Interviewer: What is the target?

Designer: It is a cold shock domain-containing protein from Alphaproteobacteria, possibly a single domain of it.

Interviewer: And the site?

Designer: Mostly strands and loops, mixing aromatic and charged side chains. Every structure and outcome here is a computed prediction, with nothing measured in the laboratory.

Interviewer: The target sequence is: MTTGTVKYVGPDGGWGFISRDDKQPKMFVHISEEQAAGFDEIVKGQRWAFTLKTTEDGRTSATDLKWIG

The starting nanobody, numbered sequentially along its chain, is: QVQLQESGGGLVQAGGSLRLSCAASGNTHSIIWEGWYRQAPGKERELVASILRGGYIRYADSVKGRFTISRDNAKNTVYLQMNSLKPEDTAVYYCAALVLNDESDDVYDGDISFYWGQGTQVTVSS

Computed backbone of the complex, before any changes:
Amino acid sequence: MTTGTVKYVGPDGGWGFISRDDKQPKMFVHISEEQAAGFDEIVKGQRWAFTLKTTEDGRTSATDLKWIG
Amino acid sequence: QVQLQESGGGLVQAGGSLRLSCAASGNTHSIIWEGWYRQAPGKERELVASILRGGYIRYADSVKGRFTISRDNAKNTVYLQMNSLKPEDTAVYYCAALVLNDESDDVYDGDISFYWGQGTQVTVSS
Repeated sequence: MTTGTVKYVGPDGGWGFISRDDKQPKMFVHISEEQAAGFDEIVKGQRWAFTLKTTEDGRTSATDLKWIG
Repeated sequence: QVQLQESGGGLVQAGGSLRLSCAASGNTHSIIWEGWYRQAPGKERELVASILRGGYIRYADSVKGRFTISRDNAKNTVYLQMNSLKPEDTAVYYCAALVLNDESDDVYDGDISFYWGQGTQVTVSS
């Protein structure tokens, strides 16, 4: 379980980047993951616990989001 | 560095169709997001359609069902198919791209660069 803070939100509001507390490279998050956790919007400052998944294009992204503050 | 070149604008009668193209060149493998914006006289520039690497697409409510964004990865080209055009669609249409920095990701603040095309005029006559 990895933790971090949303630091960037894309221009269409449909994705963002999470800055990881463990200082590893930033992590992509899609709005569908936030919606699965009960949130309608990605907002800078949101804090999440999450796991990593590899998508078909070989990139990693955040999944299984749990709100932590 | 990325360069964007729009084409396909022009004059069309209401109810007609146009297809805009945005050809990307340069460091295109680092593009993570592309969008079409438009700006009508006296109005702010607005995002009308966008496509994320991996296929996520969003549309403004004013164009849903009429406009379709798509990407040809082999040509590094994004298209905007505009159907059922209305006079209120008259605007300069701009292609935009977001690029992650080539040197490597920064753990803290991510180096994301935003690039614009020159714009192409779309005029819809009544």

Is binding worse or better with aspartate 102 to proline, in the binder's CDR3?

Designer: Neither; predicted binding is about the same. Neither side chain makes steady contact with the target, so the starting nanobody remains the working design.

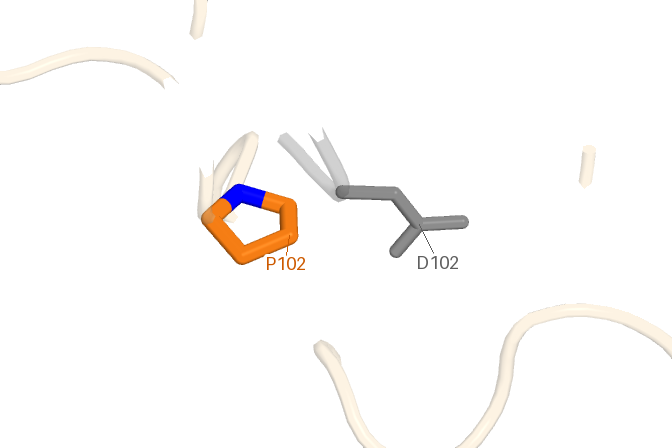
Aspartate 102 to proline, with no target residue close enough to draw; close-ups show old side chains gray, new ones orange and target residues blue. In every panel, a dashed line is a polar contact in that particular model; a bond that most other predictions lack is treated as absent in the text.

Interviewer: Could arginine 53 to proline, in CDR2, weaken the interaction?

Designer: Unlikely; it should stay similar. Proline removes a positive charge near the target's Arg59, but binder Leu52 loses contact with target Phe28, perhaps offsetting any relief. The substitution is not kept.

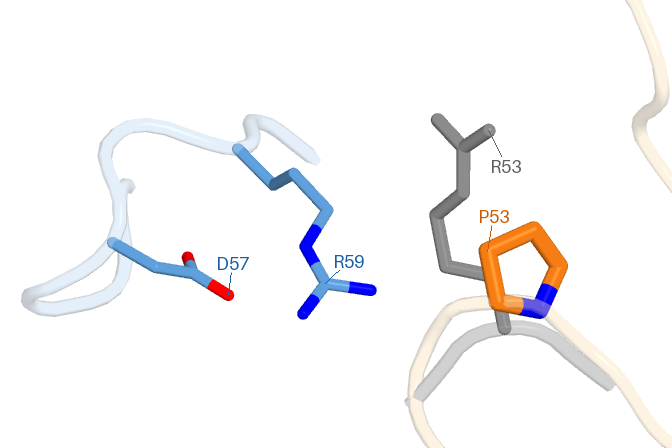
Arginine 53 to proline, beside target Asp57 and Arg59.

Interviewer: I need a binder at least as good as the working design. Does isoleucine 32 to phenylalanine with serine 104 to glycine clear that bar?

Designer: Yes, it is predicted to surpass it, and both are kept. In CDR1, isoleucine touches only the target's Trp15, whereas phenylalanine also reaches Phe17 and Phe28, plausibly suiting that aromatic patch. In CDR3, glycine grazes target Pro25 and Lys26, where serine had no steady contact. Either change could contribute.

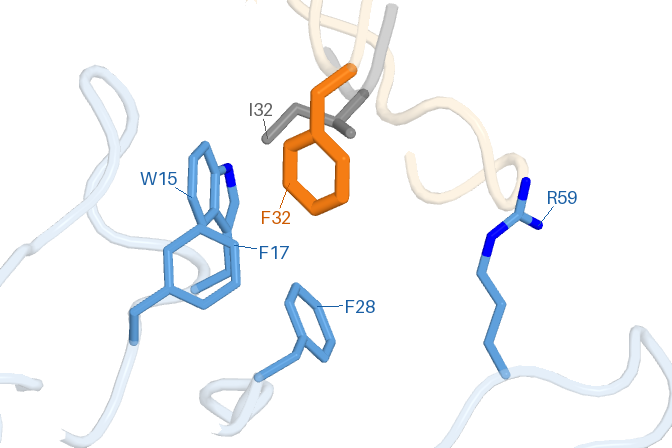
Isoleucine 32 to phenylalanine, among target Trp15, Phe17, Phe28 and Arg59.

Interviewer: What does arginine 58 to leucine with aspartate 106 to serine do to the complex?

Designer: It weakens it in the prediction, so both are dropped. Leucine in CDR2 still rests against target Asp12, but loses arginine's hydrogen bond to that backbone and its contact with Gly14. Serine in CDR3 gives up aspartate's hydrogen bond to target Ser19.

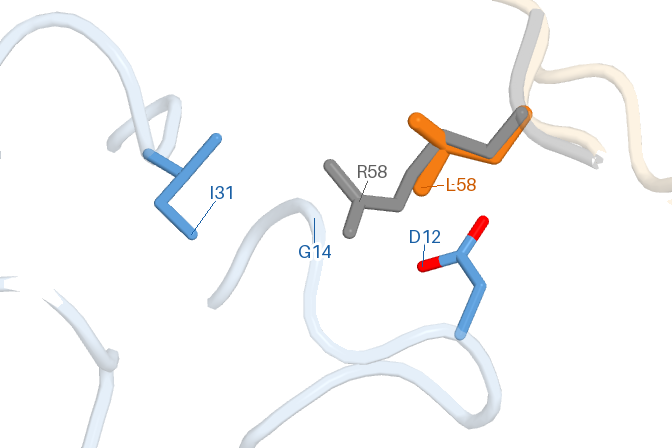
Arginine 58 to leucine, near target Asp12, Gly14 and Ile31.

Interviewer: Does serine 50 to threonine with aspartate 102 to tryptophan leave binding unchanged?

Designer: No, predicted binding falls, and neither stays. Threonine in CDR2 preserves serine's hydrogen bond to target Asp12, but binder Trp33 loses its own. Tryptophan 102 lies against target Phe17 and Lys26, replacing a backbone hydrogen bond that aspartate makes to Lys26 in the working design. The added packing apparently fails to compensate.

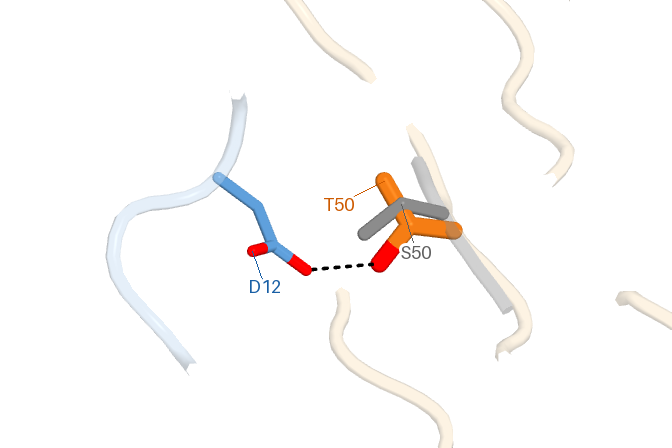
Serine 50 to threonine, beside target Asp12.

Interviewer: Is binding worse or better with arginine 53 to serine and leucine 100 to glycine?

Designer: Worse, by prediction, so the working design stands. Serine swaps charge repulsion for hydrogen bonds to target Asp57 and Arg59. However, glycine in CDR3 gives up leucine's contact with target Phe17, and binder Phe32 and Phe114 lose contacts too. That lost hydrophobic packing probably outweighs the new bonds.

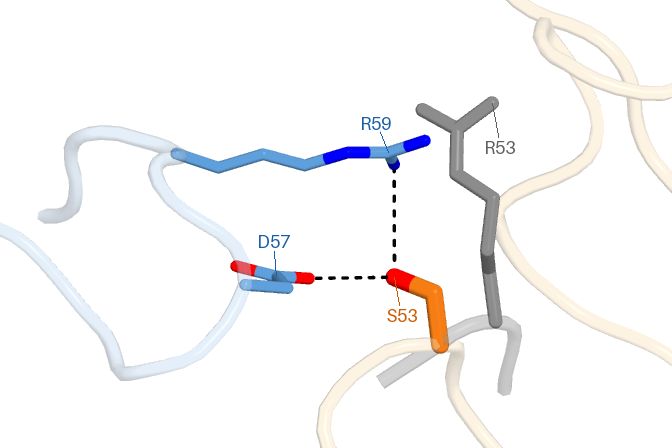
Arginine 53 to serine, with target Asp57 and Arg59.

Interviewer: Could leucine 98 to arginine, in CDR3, weaken the interaction?

Designer: Yes, it likely does, and it is set aside. Leucine contacts the target's Tyr8, Pro11 and Trp15; arginine keeps only the last two. The pose shifts, adding backbone hydrogen bonds to target Arg59 but costing binder Trp33 its packing on Pro11 and Trp15 and its bond to Asp12. A long, charged side chain seems ill-suited to this nonpolar spot.

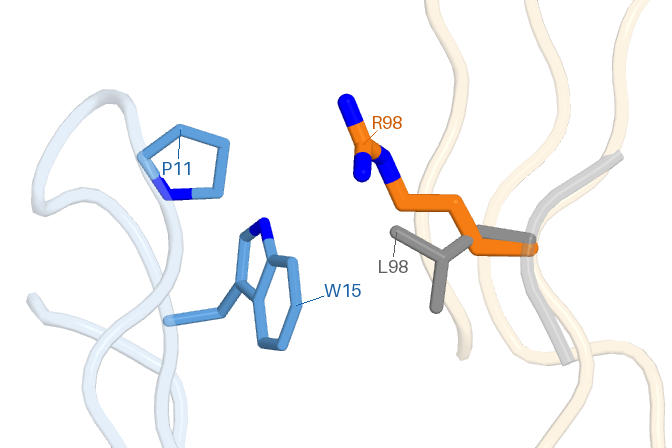
Leucine 98 to arginine near target Pro11 and Trp15, with the old binder laid onto the new pose.

Interviewer: Does glycine 54 to phenylalanine with valine 107 to isoleucine at least match the working design?

Designer: Yes, it is predicted to bind better, and both carry forward. Phenylalanine gives CDR2 a contact with target Arg59 that glycine lacked, and aromatic rings generally pair well with arginine. Isoleucine in CDR3 meets the same target residues as valine, Tyr8, Phe17 and Lys26, perhaps more snugly.

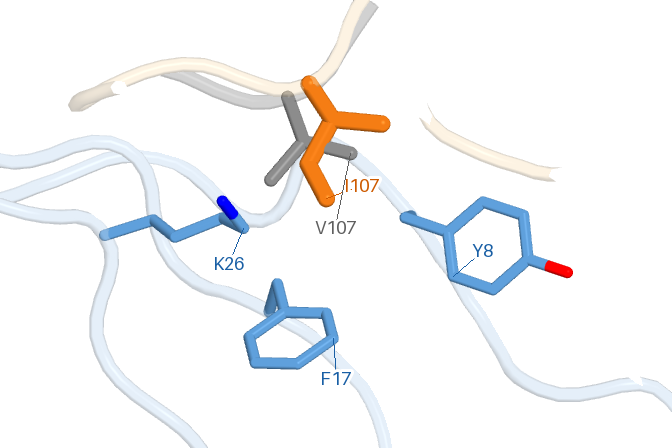
Valine 107 to isoleucine, with target Tyr8, Phe17 and Lys26.

Interviewer: What does aspartate 102 to proline with glycine 110 to serine do to the complex?

Designer: It is expected to strengthen it, so both stay. Aspartate by now only brushes target Lys26, whereas the backbones of proline and neighboring Asn101 hydrogen-bond to it. Position 110 has no steady contact either way. The pair may settle CDR3's shape, though proline alone made little difference in the starting design.

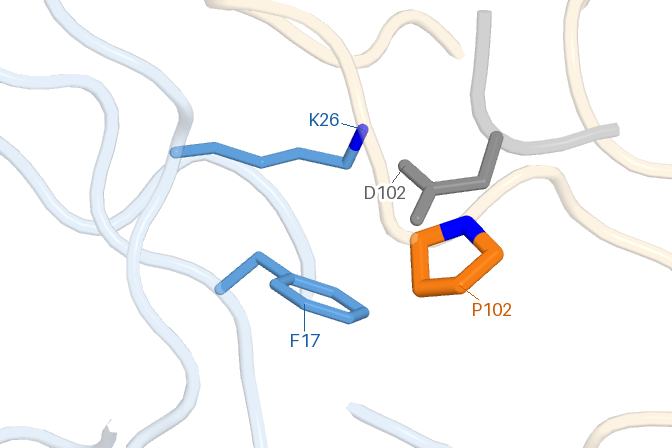
Aspartate 102 to proline, near target Phe17 and Lys26.

Interviewer: Does aspartate 105 to glutamate, in CDR3, leave binding unchanged?

Designer: No, computed binding rises, and this becomes the working design. Aspartate merely skims target Ser19 and the stretch from Lys23 to Lys26. Glutamate settles against Lys23, suggesting that one extra carbon helps the acidic side chain reach this lysine.

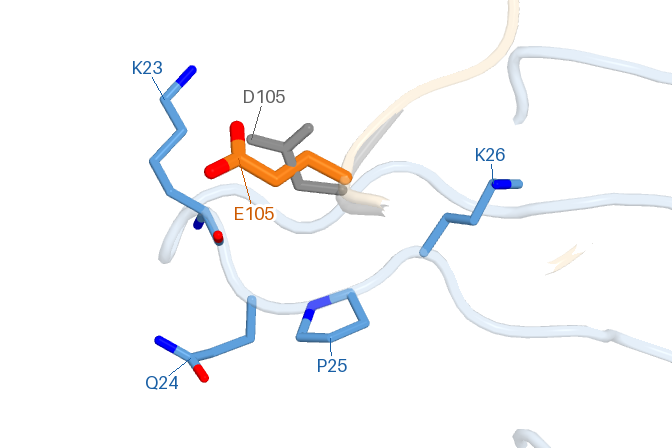
Aspartate 105 to glutamate, beside target Lys23, Gln24, Pro25 and Lys26.

Interviewer: Is binding worse or better with isoleucine 57 to threonine and glutamate 103 to aspartate?

Designer: Neither; the prediction is about level, so they are not adopted. Position 57, in CDR2, has no steady contact before or after. Aspartate 103 loses glutamate's backbone hydrogen bond to target Lys26, which suggests that this one bond is dispensable.

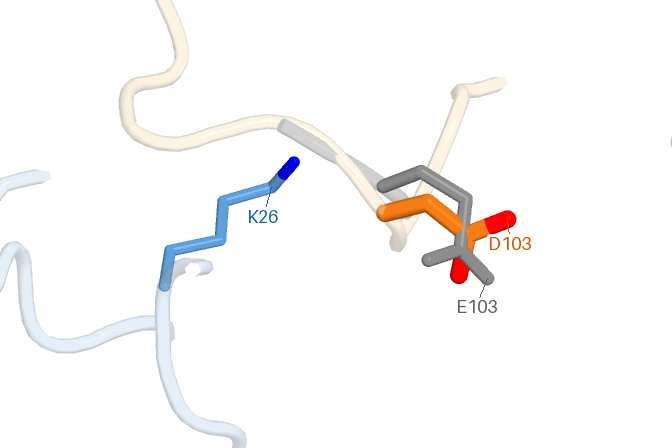
Glutamate 103 to aspartate, near target Lys26.

Interviewer: Could tyrosine 56 to aspartate with isoleucine 57 to threonine weaken the interaction?

Designer: Unlikely; it should stay similar, and the working design is unchanged. Tyrosine in CDR2 lies against target Phe28 and His30, while aspartate hydrogen-bonds to His30, apparently an even trade. Threonine again has no steady contact.

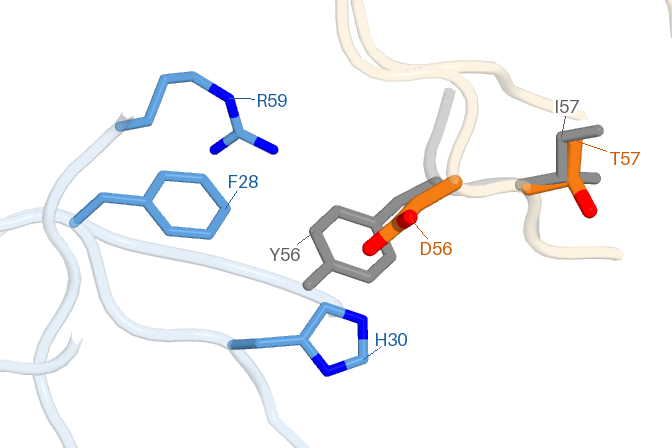
Tyrosine 56 to aspartate and isoleucine 57 to threonine, with target Phe28, His30 and Arg59.

Interviewer: Does glutamate 103 to lysine with glycine 104 to arginine hold up against the working design?

Designer: No, it is predicted to fall short and is dropped. Binder positions 102, 103 and 104 all lose their backbone hydrogen bonds to target Lys26. Two positive charges facing a lysine-bearing loop may be repelled, and losing glycine's flexibility could also matter.

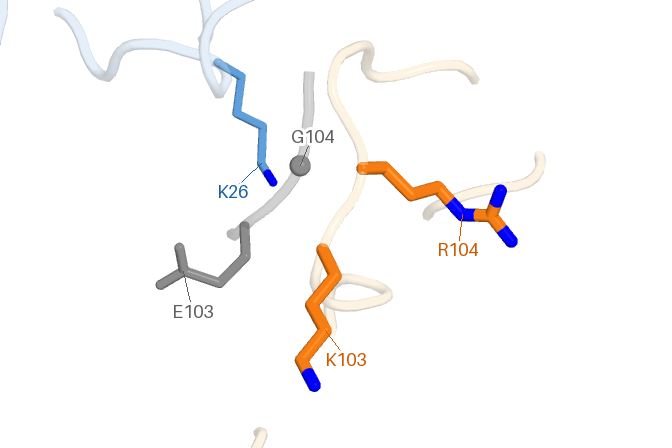
Glutamate 103 to lysine and glycine 104 to arginine, near target Lys26.

Interviewer: What does serine 50 to asparagine with phenylalanine 54 to glutamine do to the complex?

Designer: It weakens it greatly in the prediction, so neither is kept. In the working design, serine bonds to target Asp12 and phenylalanine contacts Phe28 and Arg59. The candidate cannot be placed reliably on the target, so its contacts offer no explanation.

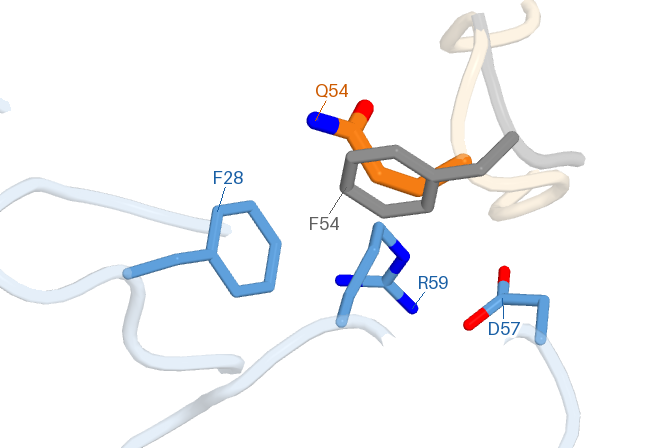
Phenylalanine 54 to glutamine near target Phe28, Asp57 and Arg59, with the candidate laid onto the earlier pose.

Interviewer: Does phenylalanine 54 to glutamine with isoleucine 107 to serine leave binding unchanged?

Designer: No, predicted binding drops sharply, and both are discarded. Glutamine only grazes target Phe28 and loses Arg59, while serine gives up isoleucine's contacts with target Phe17 and Lys26. Polar replacements seem to strip away two hydrophobic supports, though their separate costs are unknown.

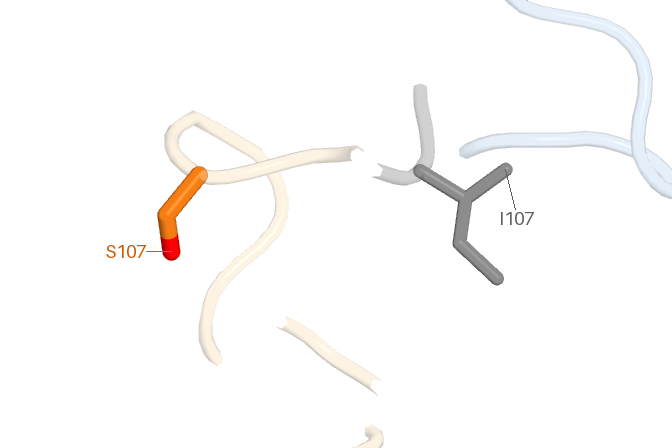
Isoleucine 107 to serine, with the old binder laid onto the new pose and no target residue close enough to draw.

Interviewer: Is binding worse or better with arginine 58 to phenylalanine and leucine 100 to valine?

Designer: Far worse, as modelled, so the working design stays. Phenylalanine cannot make arginine's hydrogen bond to the target's Asp12 backbone, and binder Trp33 and Ser50 stop packing against Asp12. The shorter valine keeps target Phe17 but no longer reaches Trp15.

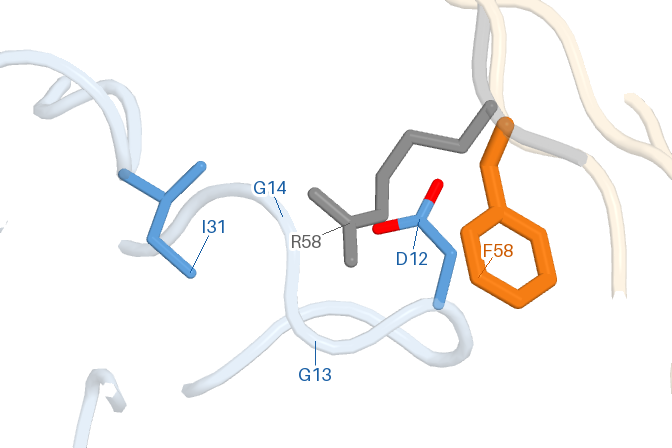
Arginine 58 to phenylalanine, near target Asp12, Gly13, Gly14 and Ile31.

Interviewer: Could leucine 52 to valine with glycine 104 to glutamate weaken the interaction?

Designer: Yes, it likely does, and neither is retained. Valine in CDR2 keeps target Trp15 but loses Phe28. Glutamate preserves glycine's backbone bond to target Lys26 and adds another, yet binder Pro102 and Glu103 lose theirs. Shorter reach or a rearranged loop could be responsible.

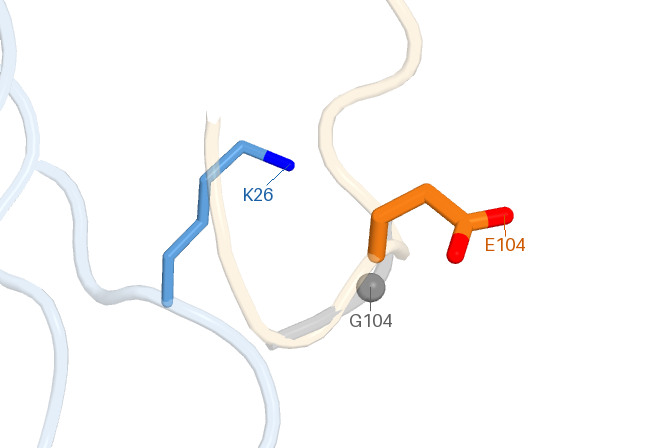
Glycine 104 to glutamate, beside target Lys26.

Interviewer: Which design comes out best overall?

Designer: The one that gains Phe32, Phe54, Pro102, Gly104, Glu105, Ile107 and Ser110. It is predicted to bind far better than the start, with a confidently modelled interface.

Its sequence is: QVQLQESGGGLVQAGGSLRLSCAASGNTHSIFWEGWYRQAPGKERELVASILRFGYIRYADSVKGRFTISRDNAKNTVYLQMNSLKPEDTAVYYCAALVLNPEGEDIYDSDISFYWGQGTQVTVSS

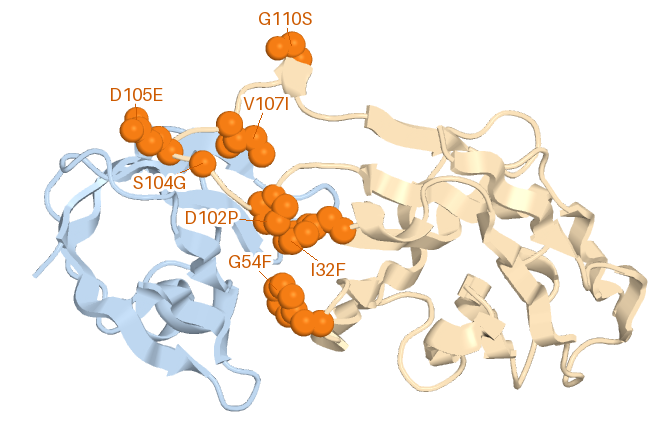
The final complex, with the target pale blue, the binder pale orange and side chains that differ from the start as orange spheres.

Interviewer: What does this target want from a binder?

Designer: The predictions favor hydrophobic cover for its Trp15, Phe17 and Phe28, supplied by binder Phe32, Leu52, Phe54, Leu100 and Ile107, with Leu98 against target Pro11. Around target Asp12, they favor hydrogen-bond donors: binder Trp33, Ser50 and Arg58. Along the target's lysine-bearing loop, they favor a CDR3 backbone bonded to Lys26, with binder Pro102 and Gly104, plus Glu105 against Lys23 and Asp106 bonded to Ser19. Binder positions 56 and 57 look more tolerant.

They disfavor smaller or polar replacements for the hydrophobic residues, nonpolar replacements for binder Arg58, and positive charge at 98, 103 or 104. Most substitutions come in pairs, so the single-position evidence is clearest for leucine over arginine at 98 and glutamate over aspartate at 105.